User: The target is 3-hydroxyacyl-ACP dehydratase from Myroides, an enzyme of fatty acid synthesis.

Target sequence: MLIDNFYEVVNLEETTANQYTALVRLNTTHDVFKGHFPNNPVMPGICMMQIIKELSESISKCELFMEQVINVKFMALINPEKCNELTFSLQVDEVDEIVKVKSTIDFVGTIALKMSSTYNKK

Starting minibinder sequence: GYVDFLGYRETQKAVLAFIEAGAKFIEENDPTDEEIILFQNLAAGKFFESLGVPVTVEYAEDVDEKKKKEIEDFIIKYVRENQ

A model of the two together, with the target as the first chain:
Amino acid sequence: MLIDNFYEVVNLEETTANQYTALVRLNTTHDVFKGHFPNNPVMPGICMMQIIKELSESISKCELFMEQVINVKFMALINPEKCNELTFSLQVDEVDEIVKVKSTIDFVGTIALKMSSTYNKK
Amino acid sequence: GYVDFLGYRETQKAVLAFIEAGAKFIEENDPTDEEIILFQNLAAGKFFESLGVPVTVEYAEDVDEKKKKEIEDFIIKYVRENQ
Repeated sequence: MLIDNFYEVVNLEETTANQYTALVRLNTTHDVFKGHFPNNPVMPGICMMQIIKELSESISKCELFMEQVINVKFMALINPEKCNELTFSLQVDEVDEIVKVKSTIDFVGTIALKMSSTYNKK
Repeated sequence: GYVDFLGYRETQKAVLAFIEAGAKFIEENDPTDEEIILFQNLAAGKFFESLGVPVTVEYAEDVDEKKKKEIEDFIIKYVRENQ
């Protein structure tokens, strides 16, 4: 994994049909944050999207390969030194071999990312 | 080790290049938070384009198109030089 020991899933719950909430805790000492950036760590957007994929795999219970990013918008910076916890909200719709995920990441009450994506099951 | 990112096993080098491009962008430009957010959106677009993954990136309605072009050019140059 690109981001080995980068985060842990504290809690993953289905809040209503096909809707999930995950509390994620970042490892603030991870090497990614040493280079990104000294004295002002900012979580890379690619890492945000990787966690969304991995949560989606846990929910769908299969390996997933990204097919399309229907829409993505990064809206705020995540500084793990300010707070190391993120709340992910995922709506996961599975039809045949396609998994569609609508997701947001909340950082201290601000939406940092909105993303709608499709994946193929492996 | 080998890394399976977004379901693409051969993408680790590209992922690292884009992360490193962000670090370089900060070091060279001392950007505002808004410019870093703009970088993140442009980098996501360029990353998925490089994988052949269809992507639509949303930008702020009042985005500075000159700044957007400058950051986009920065990303392309840096990623090319680190391929």

What is the site like?

Model: It spans a target helix carrying Ile46, Met49 and Gln50, an exposed strand edge from Met66 to Phe74, and loops bearing Leu2, Phe37 and Leu77. All structures and outcomes here are computed predictions, with no binding measurements behind them. Each trial is compared with the incumbent, the best design so far.

User: Binder Ile26 touches target Phe37, while binder Gln40 hydrogen-bonds to the target's Met43 backbone and meets Phe74. Would I26L/Q40R hurt how this binder sticks?

Model: Yes, it's predicted to hurt. Leucine keeps its contact, but arginine bonds to the target's Ala76 backbone instead. The binder shifts, and its Asn41 loses a bond to target Phe74. Arginine may be too long here.

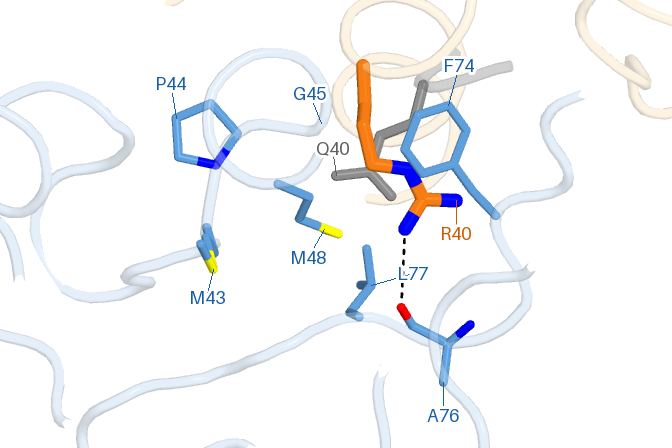
Q40R, with the old side chain gray, the new one orange and target residues, including Met43, Phe74 and Ala76, blue. Here and below, any dashes link polar atoms that lie close in one sampled model; the text follows the consensus of the predictions, so the two can differ.

User: Binder Val53 lies against target Met66 and Gln68, and binder Val57 against target Val72. Does Q40F/V53W/V57W, which also replaces that Met43-bonded glutamine, strengthen or weaken the complex?

Model: It weakens the predicted complex greatly. Binder Phe40 and Trp57 touch more of the target, but the Met43 bond disappears and binder Trp53 finds no stable partner. Together, the rings probably crowd the interface.

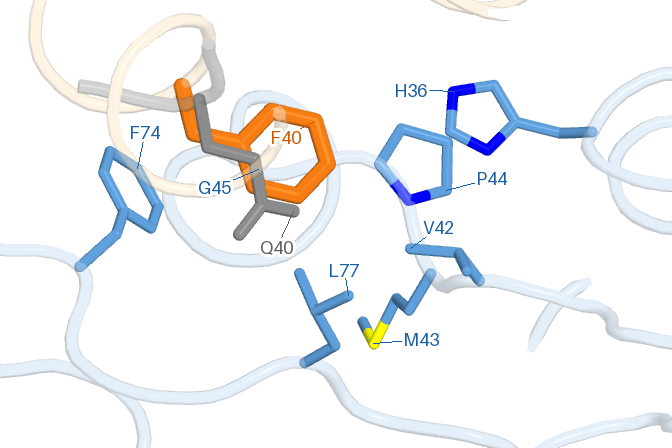
Q40F near target His36, Met43, Phe74 and Leu77.

User: Binder Phe5 contacts target Leu2, Ile46 and Gln50; binder Leu16 has no lasting contact. Is the binder improved by F5L/L16G?

Model: It appears not; predicted binding hardly changes. The new leucine retains target Ile46 and Gln50, suggesting the ring is dispensable, and the glycine makes no contact.

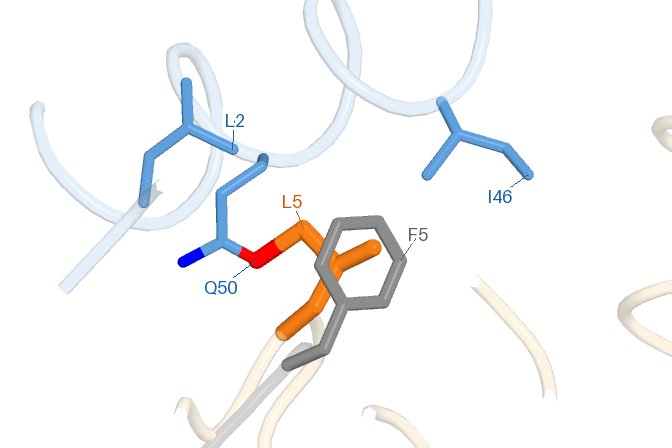
F5L beside target Leu2, Ile46 and Gln50.

User: Binder Asp33 and Ile36 both rest against target Leu77. Does D33W/I36F weaken binding?

Model: Yes, in the prediction it does. Both rings still reach that leucine, and the phenylalanine adds target Val42, so the contacts don't explain the decline.

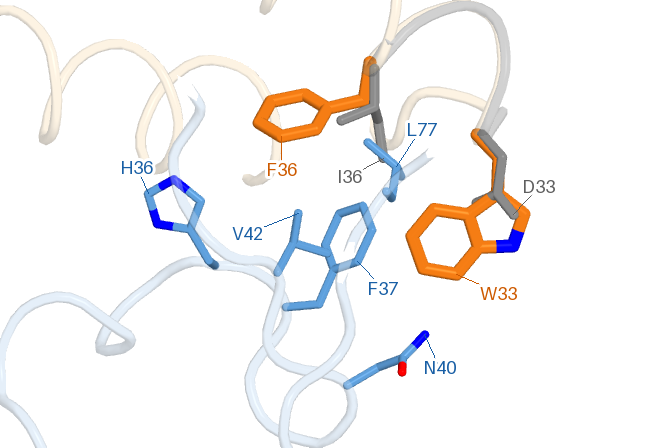
D33W/I36F near target Phe37, Val42 and Leu77.

User: Binder Gly22 grazes target Phe37, and binder Asn41 lies against target Phe74, bonding to its backbone. In the model, does G22A/N41S tighten or loosen the complex?

Model: Neither; the modelled complex is about as tight. Alanine makes firmer contact with the target's Phe37, while serine loses the bond. Either the effects cancel or neither matters much.

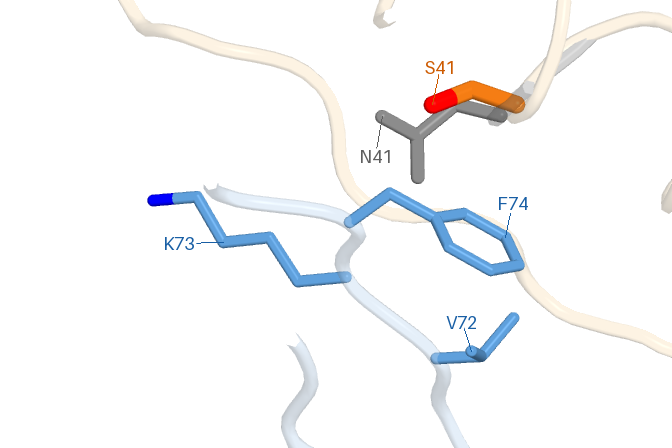
N41S beside target Val72, Lys73 and Phe74.

User: Binder Asp4 sits near the similarly charged target Glu63; binder Arg9 has no stable contact. How would D4N/R9P change engagement with the target?

Model: It strengthens predicted engagement, giving a new incumbent. Binder Asn4 hydrogen-bonds to the target's Lys53, Glu63 and Leu64 backbone, and touches Phe65. Relief of charge repulsion is a plausible reason, though the proline, which makes no contact, could contribute through the fold.

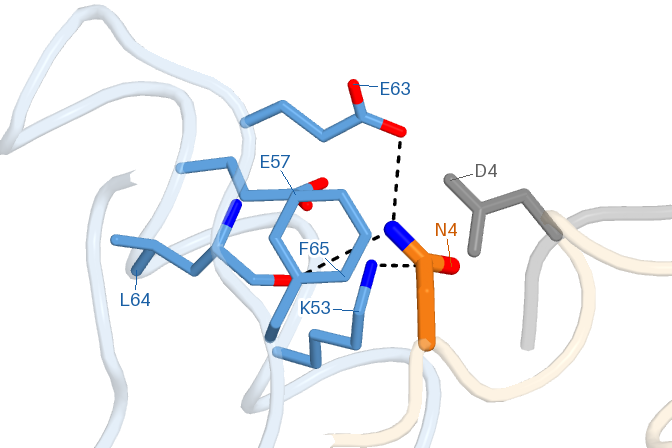
D4N near target Lys53, Glu63, Leu64 and Phe65, with the old binder laid onto the new pose.

User: Besides binder Asn4's bonds and Val53's contacts with target Met66 and Gln68, binder Thr56 pairs backbones with target Val69 and Val72. Would N4M/V53Q/T56Y hurt binding?

Model: Yes, it's predicted to hurt badly. Methionine gives up asparagine's hydrogen bonds, glutamine only skims the target, and tyrosine pairs with target Ile70 in place of Val69. Lost polar bonds and disturbed strand pairing may both contribute.

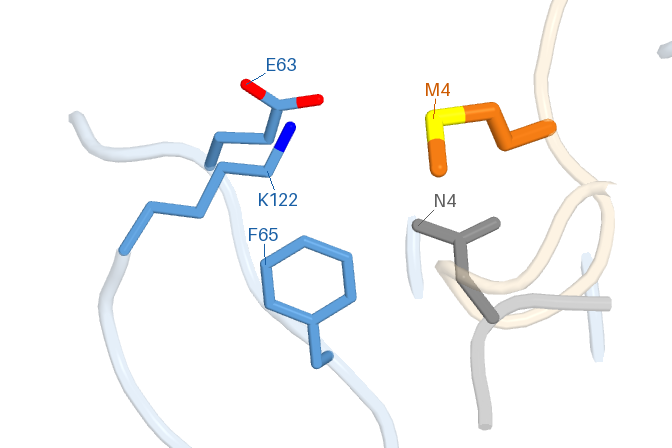
N4M near target Glu63, Phe65 and Lys122, with the old binder laid onto the new pose.

User: Binder Val3 pairs with target Met66, binder Glu10 has no persistent contact, and binder Phe48 meets target Met49, Met66, Val69 and Met115. Does V3I/E10V/F48L strengthen or weaken the complex?

Model: It strengthens the predicted complex and becomes the incumbent. Binder Ile3 brushes the target's N-terminus, Val10 makes no contact, and Leu48 keeps target Met49 and Val69. Binder Leu6 gains target Met49 and a backbone bond to Gln50. The smaller Leu48 may let the binder settle, though no mutation is isolated.

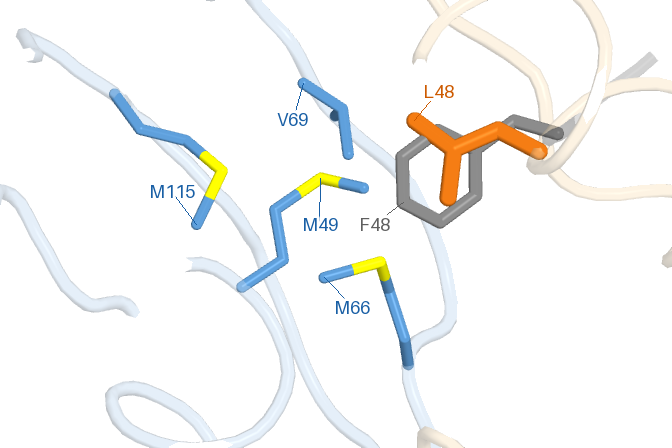
F48L among target Met49, Met66, Val69 and Met115.

User: Binder Asn4 now bonds just to target Lys53, binder Asp33 touches target Leu77, and binder Ala44 touches target Phe74. Is the binder improved by N4D/D33S/A44R?

Model: It appears not; predicted binding worsens. Aspartate forms salt bridges with target Lys53 and Lys122 but approaches Glu57, and serine nearly loses Leu77. Arginine reaches target Met49 and Val72, where a charge likely suits poorly, and binder Thr56 loses its pairing with Val72.

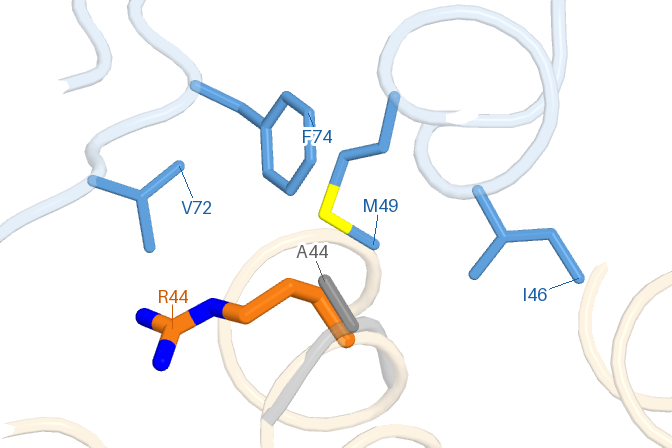
A44R among target Ile46, Met49, Val72 and Phe74.

User: Binder Tyr8 touches target Phe65 and bonds to the Met66 backbone. Does Y8F/D33M/N41M, which also replaces the binder's Asp33 at target Leu77 and Asn41 at target Phe74, weaken binding?

Model: Yes, it's expected to. The methionines keep those neighbors, but the bonds to the target's Met66 and Phe74 backbones vanish, as does the Phe65 contact. Since serine at binder position 41 is tolerated without its bond, the missing tyrosine hydroxyl is a reasonable suspect.

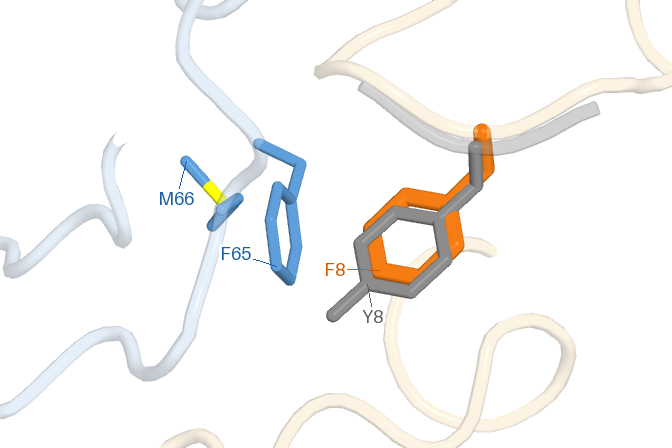
Y8F beside target Phe65 and Met66.

User: Binder Phe5 touches target Ile46 and Gln50, and binder Ala23 touches target Phe37. Binder Glu58 bonds to target Asn71, meets Lys73 and pairs with Val72. In the model, does F5W/A23S/E58D tighten or loosen the complex?

Model: Neither; the modelled complex holds about equally well. Tryptophan spreads across the target's N-terminus and bonds to the Ile46 backbone, serine bonds to the Gly35 backbone, and aspartate loses Asn71. The gains may be offset or simply worth little.

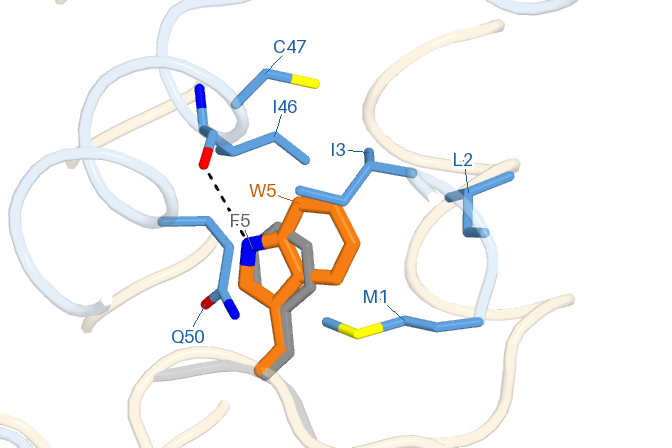
F5W among target Met1, Leu2, Ile3, Ile46 and Gln50.

User: Binder Ile3 brushes target Met1 and Leu2, and binder Val53 meets target Met66 and Gln68. How would I3V/V53I change engagement?

Model: It leaves predicted engagement about the same. Valine skims target Leu2, and isoleucine keeps the old contacts, probably because it is similarly branched and nonpolar. This also suggests V3I matters little to the incumbent's advantage.

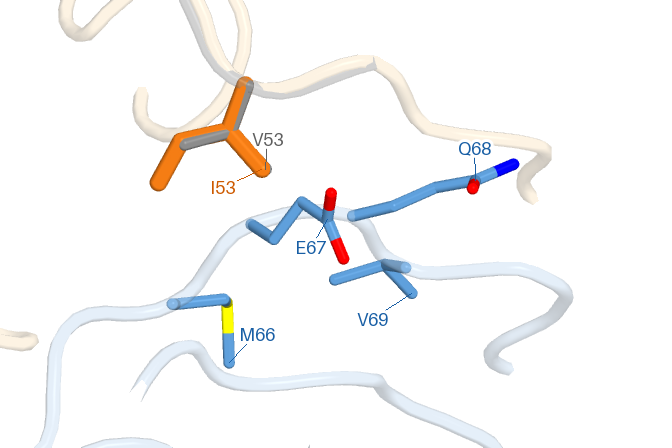
V53I beside target Met66 and Gln68.

User: Binder Gly7 lightly contacts target Lys53, Leu64 and Phe65, and binder Glu58 bonds to target Asn71 beside Lys73. Would G7E/E58K hurt binding?

Model: Yes, it's predicted to hurt. The new glutamate approaches target Glu63, and the new lysine lies against target Lys73 without the Asn71 bond. Binder Leu6 also loses its pairing with target Met66. Like charges, or losing glycine's flexibility, could be responsible.

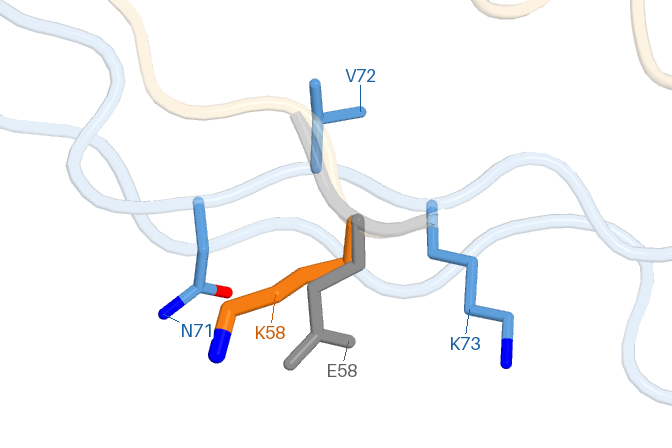
E58K beside target Asn71, Val72 and Lys73.

User: Binder Val15 grazes target Ile46, and binder Asn41 bonds to the target's Phe74 backbone. Does V15D/N41K strengthen or weaken the complex?

Model: It weakens the predicted complex severely. Lysine touches the phenylalanine without bonding, and aspartate just skims target Leu2. A charge beside this nonpolar patch may be costly, though the mutations can't be separated.

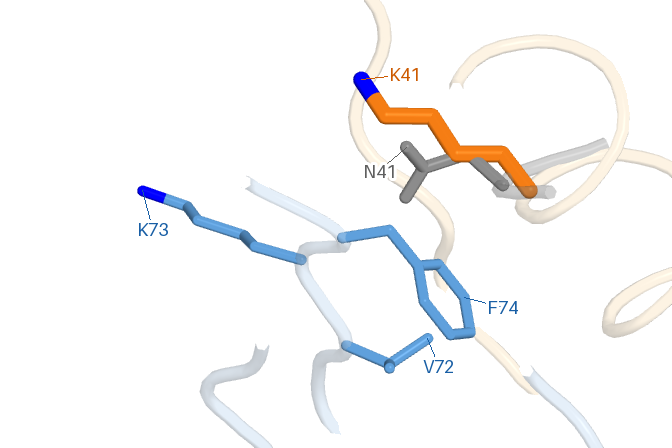
N41K beside target Lys73 and Phe74.

User: Binder Phe5 meets target Ile46 and Gln50, binder Leu16 has no regular partner, and binder Asn41 bonds to target Phe74. Is the binder improved by F5V/L16R/N41R?

Model: It appears not; little changes in the prediction. Binder Val5 makes only faint contact, Arg16 brushes target Met1, and Arg41 preserves the bond. Positive charge is therefore tolerable at binder position 41, which casts more suspicion on V15D in the previous trial.

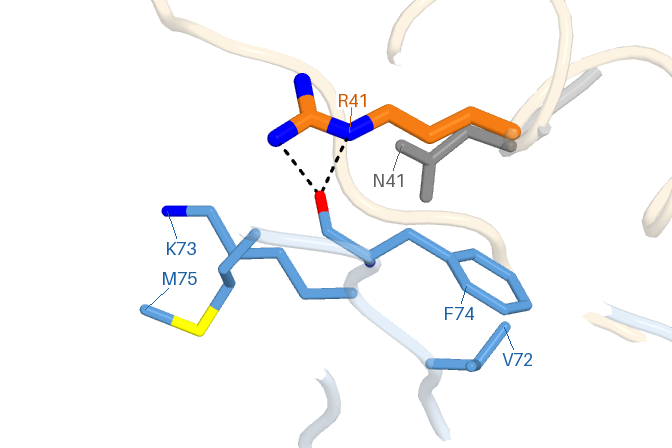
N41R beside target Lys73, Phe74 and Met75.

User: Binder Gln12 bonds to the target's Leu2 backbone. Binder Pro54 touches target Gln68 and, with binder Thr56, pairs along target Val69 and Val72. Does Q12M/P54F/T56D weaken binding?

Model: Yes, it's predicted to. Methionine touches the leucine but loses the bond, while the strand pairing survives. That lost bond may matter, as may aspartate's poor suitability for strands.

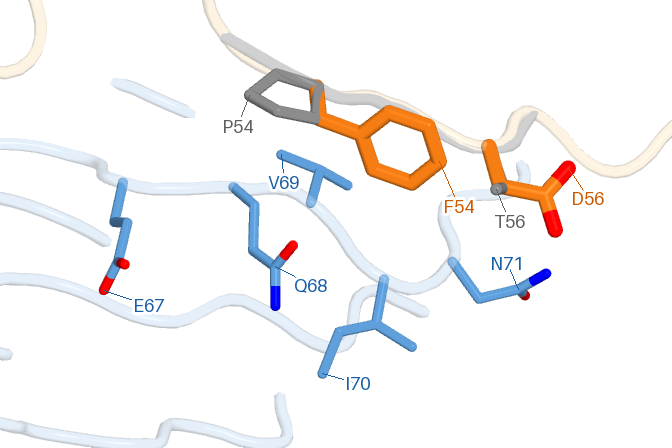
P54F/T56D along target Gln68, Val69 and Asn71.

User: Which design is best overall?

Model: The predictions favor the incumbent carrying V3I/D4N/R9P/E10V/F48L, whose interface is modelled with confidence.

Final sequence: GYINFLGYPVTQKAVLAFIEAGAKFIEENDPTDEEIILFQNLAAGKFLESLGVPVTVEYAEDVDEKKKKEIEDFIIKYVRENQ

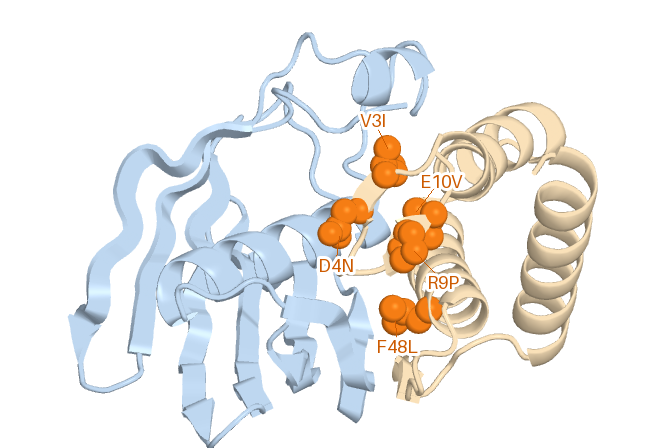
The whole final complex, with the target pale blue, the binder pale orange and side chains differing from the start as orange spheres.

User: What does this target want from a binder?

Model: The predictions favor backbone pairing along the target's strand edge: binder Leu6 with target Met66, and binder Pro54, Thr56 and Glu58 with target Val69 and Val72. Modest nonpolar side chains support it, with leucine at binder position 48, valine or isoleucine at 53 and alanine at 44. Binder Ile19, Ile26, Ile36 and Ile37 cover the target's loops.

They also favor neutral hydrogen bonders: binder Asn4 at target Lys53, and binder Tyr8, Gln12 and Gln40 at the target's Met66, Leu2 and Met43 backbones. Binder position 5 is permissive, and 41 accepts asparagine, serine or arginine.

The predictions disfavor added bulk at binder positions 36, 40, 53 and 57, replacing binder Asp33 or Thr56, charges at 15 and 44, acids near target Glu57 and Glu63, and lysine beside target Lys73. These preferences are inferred from grouped mutations, and extra contacts alone do not reliably improve predicted binding.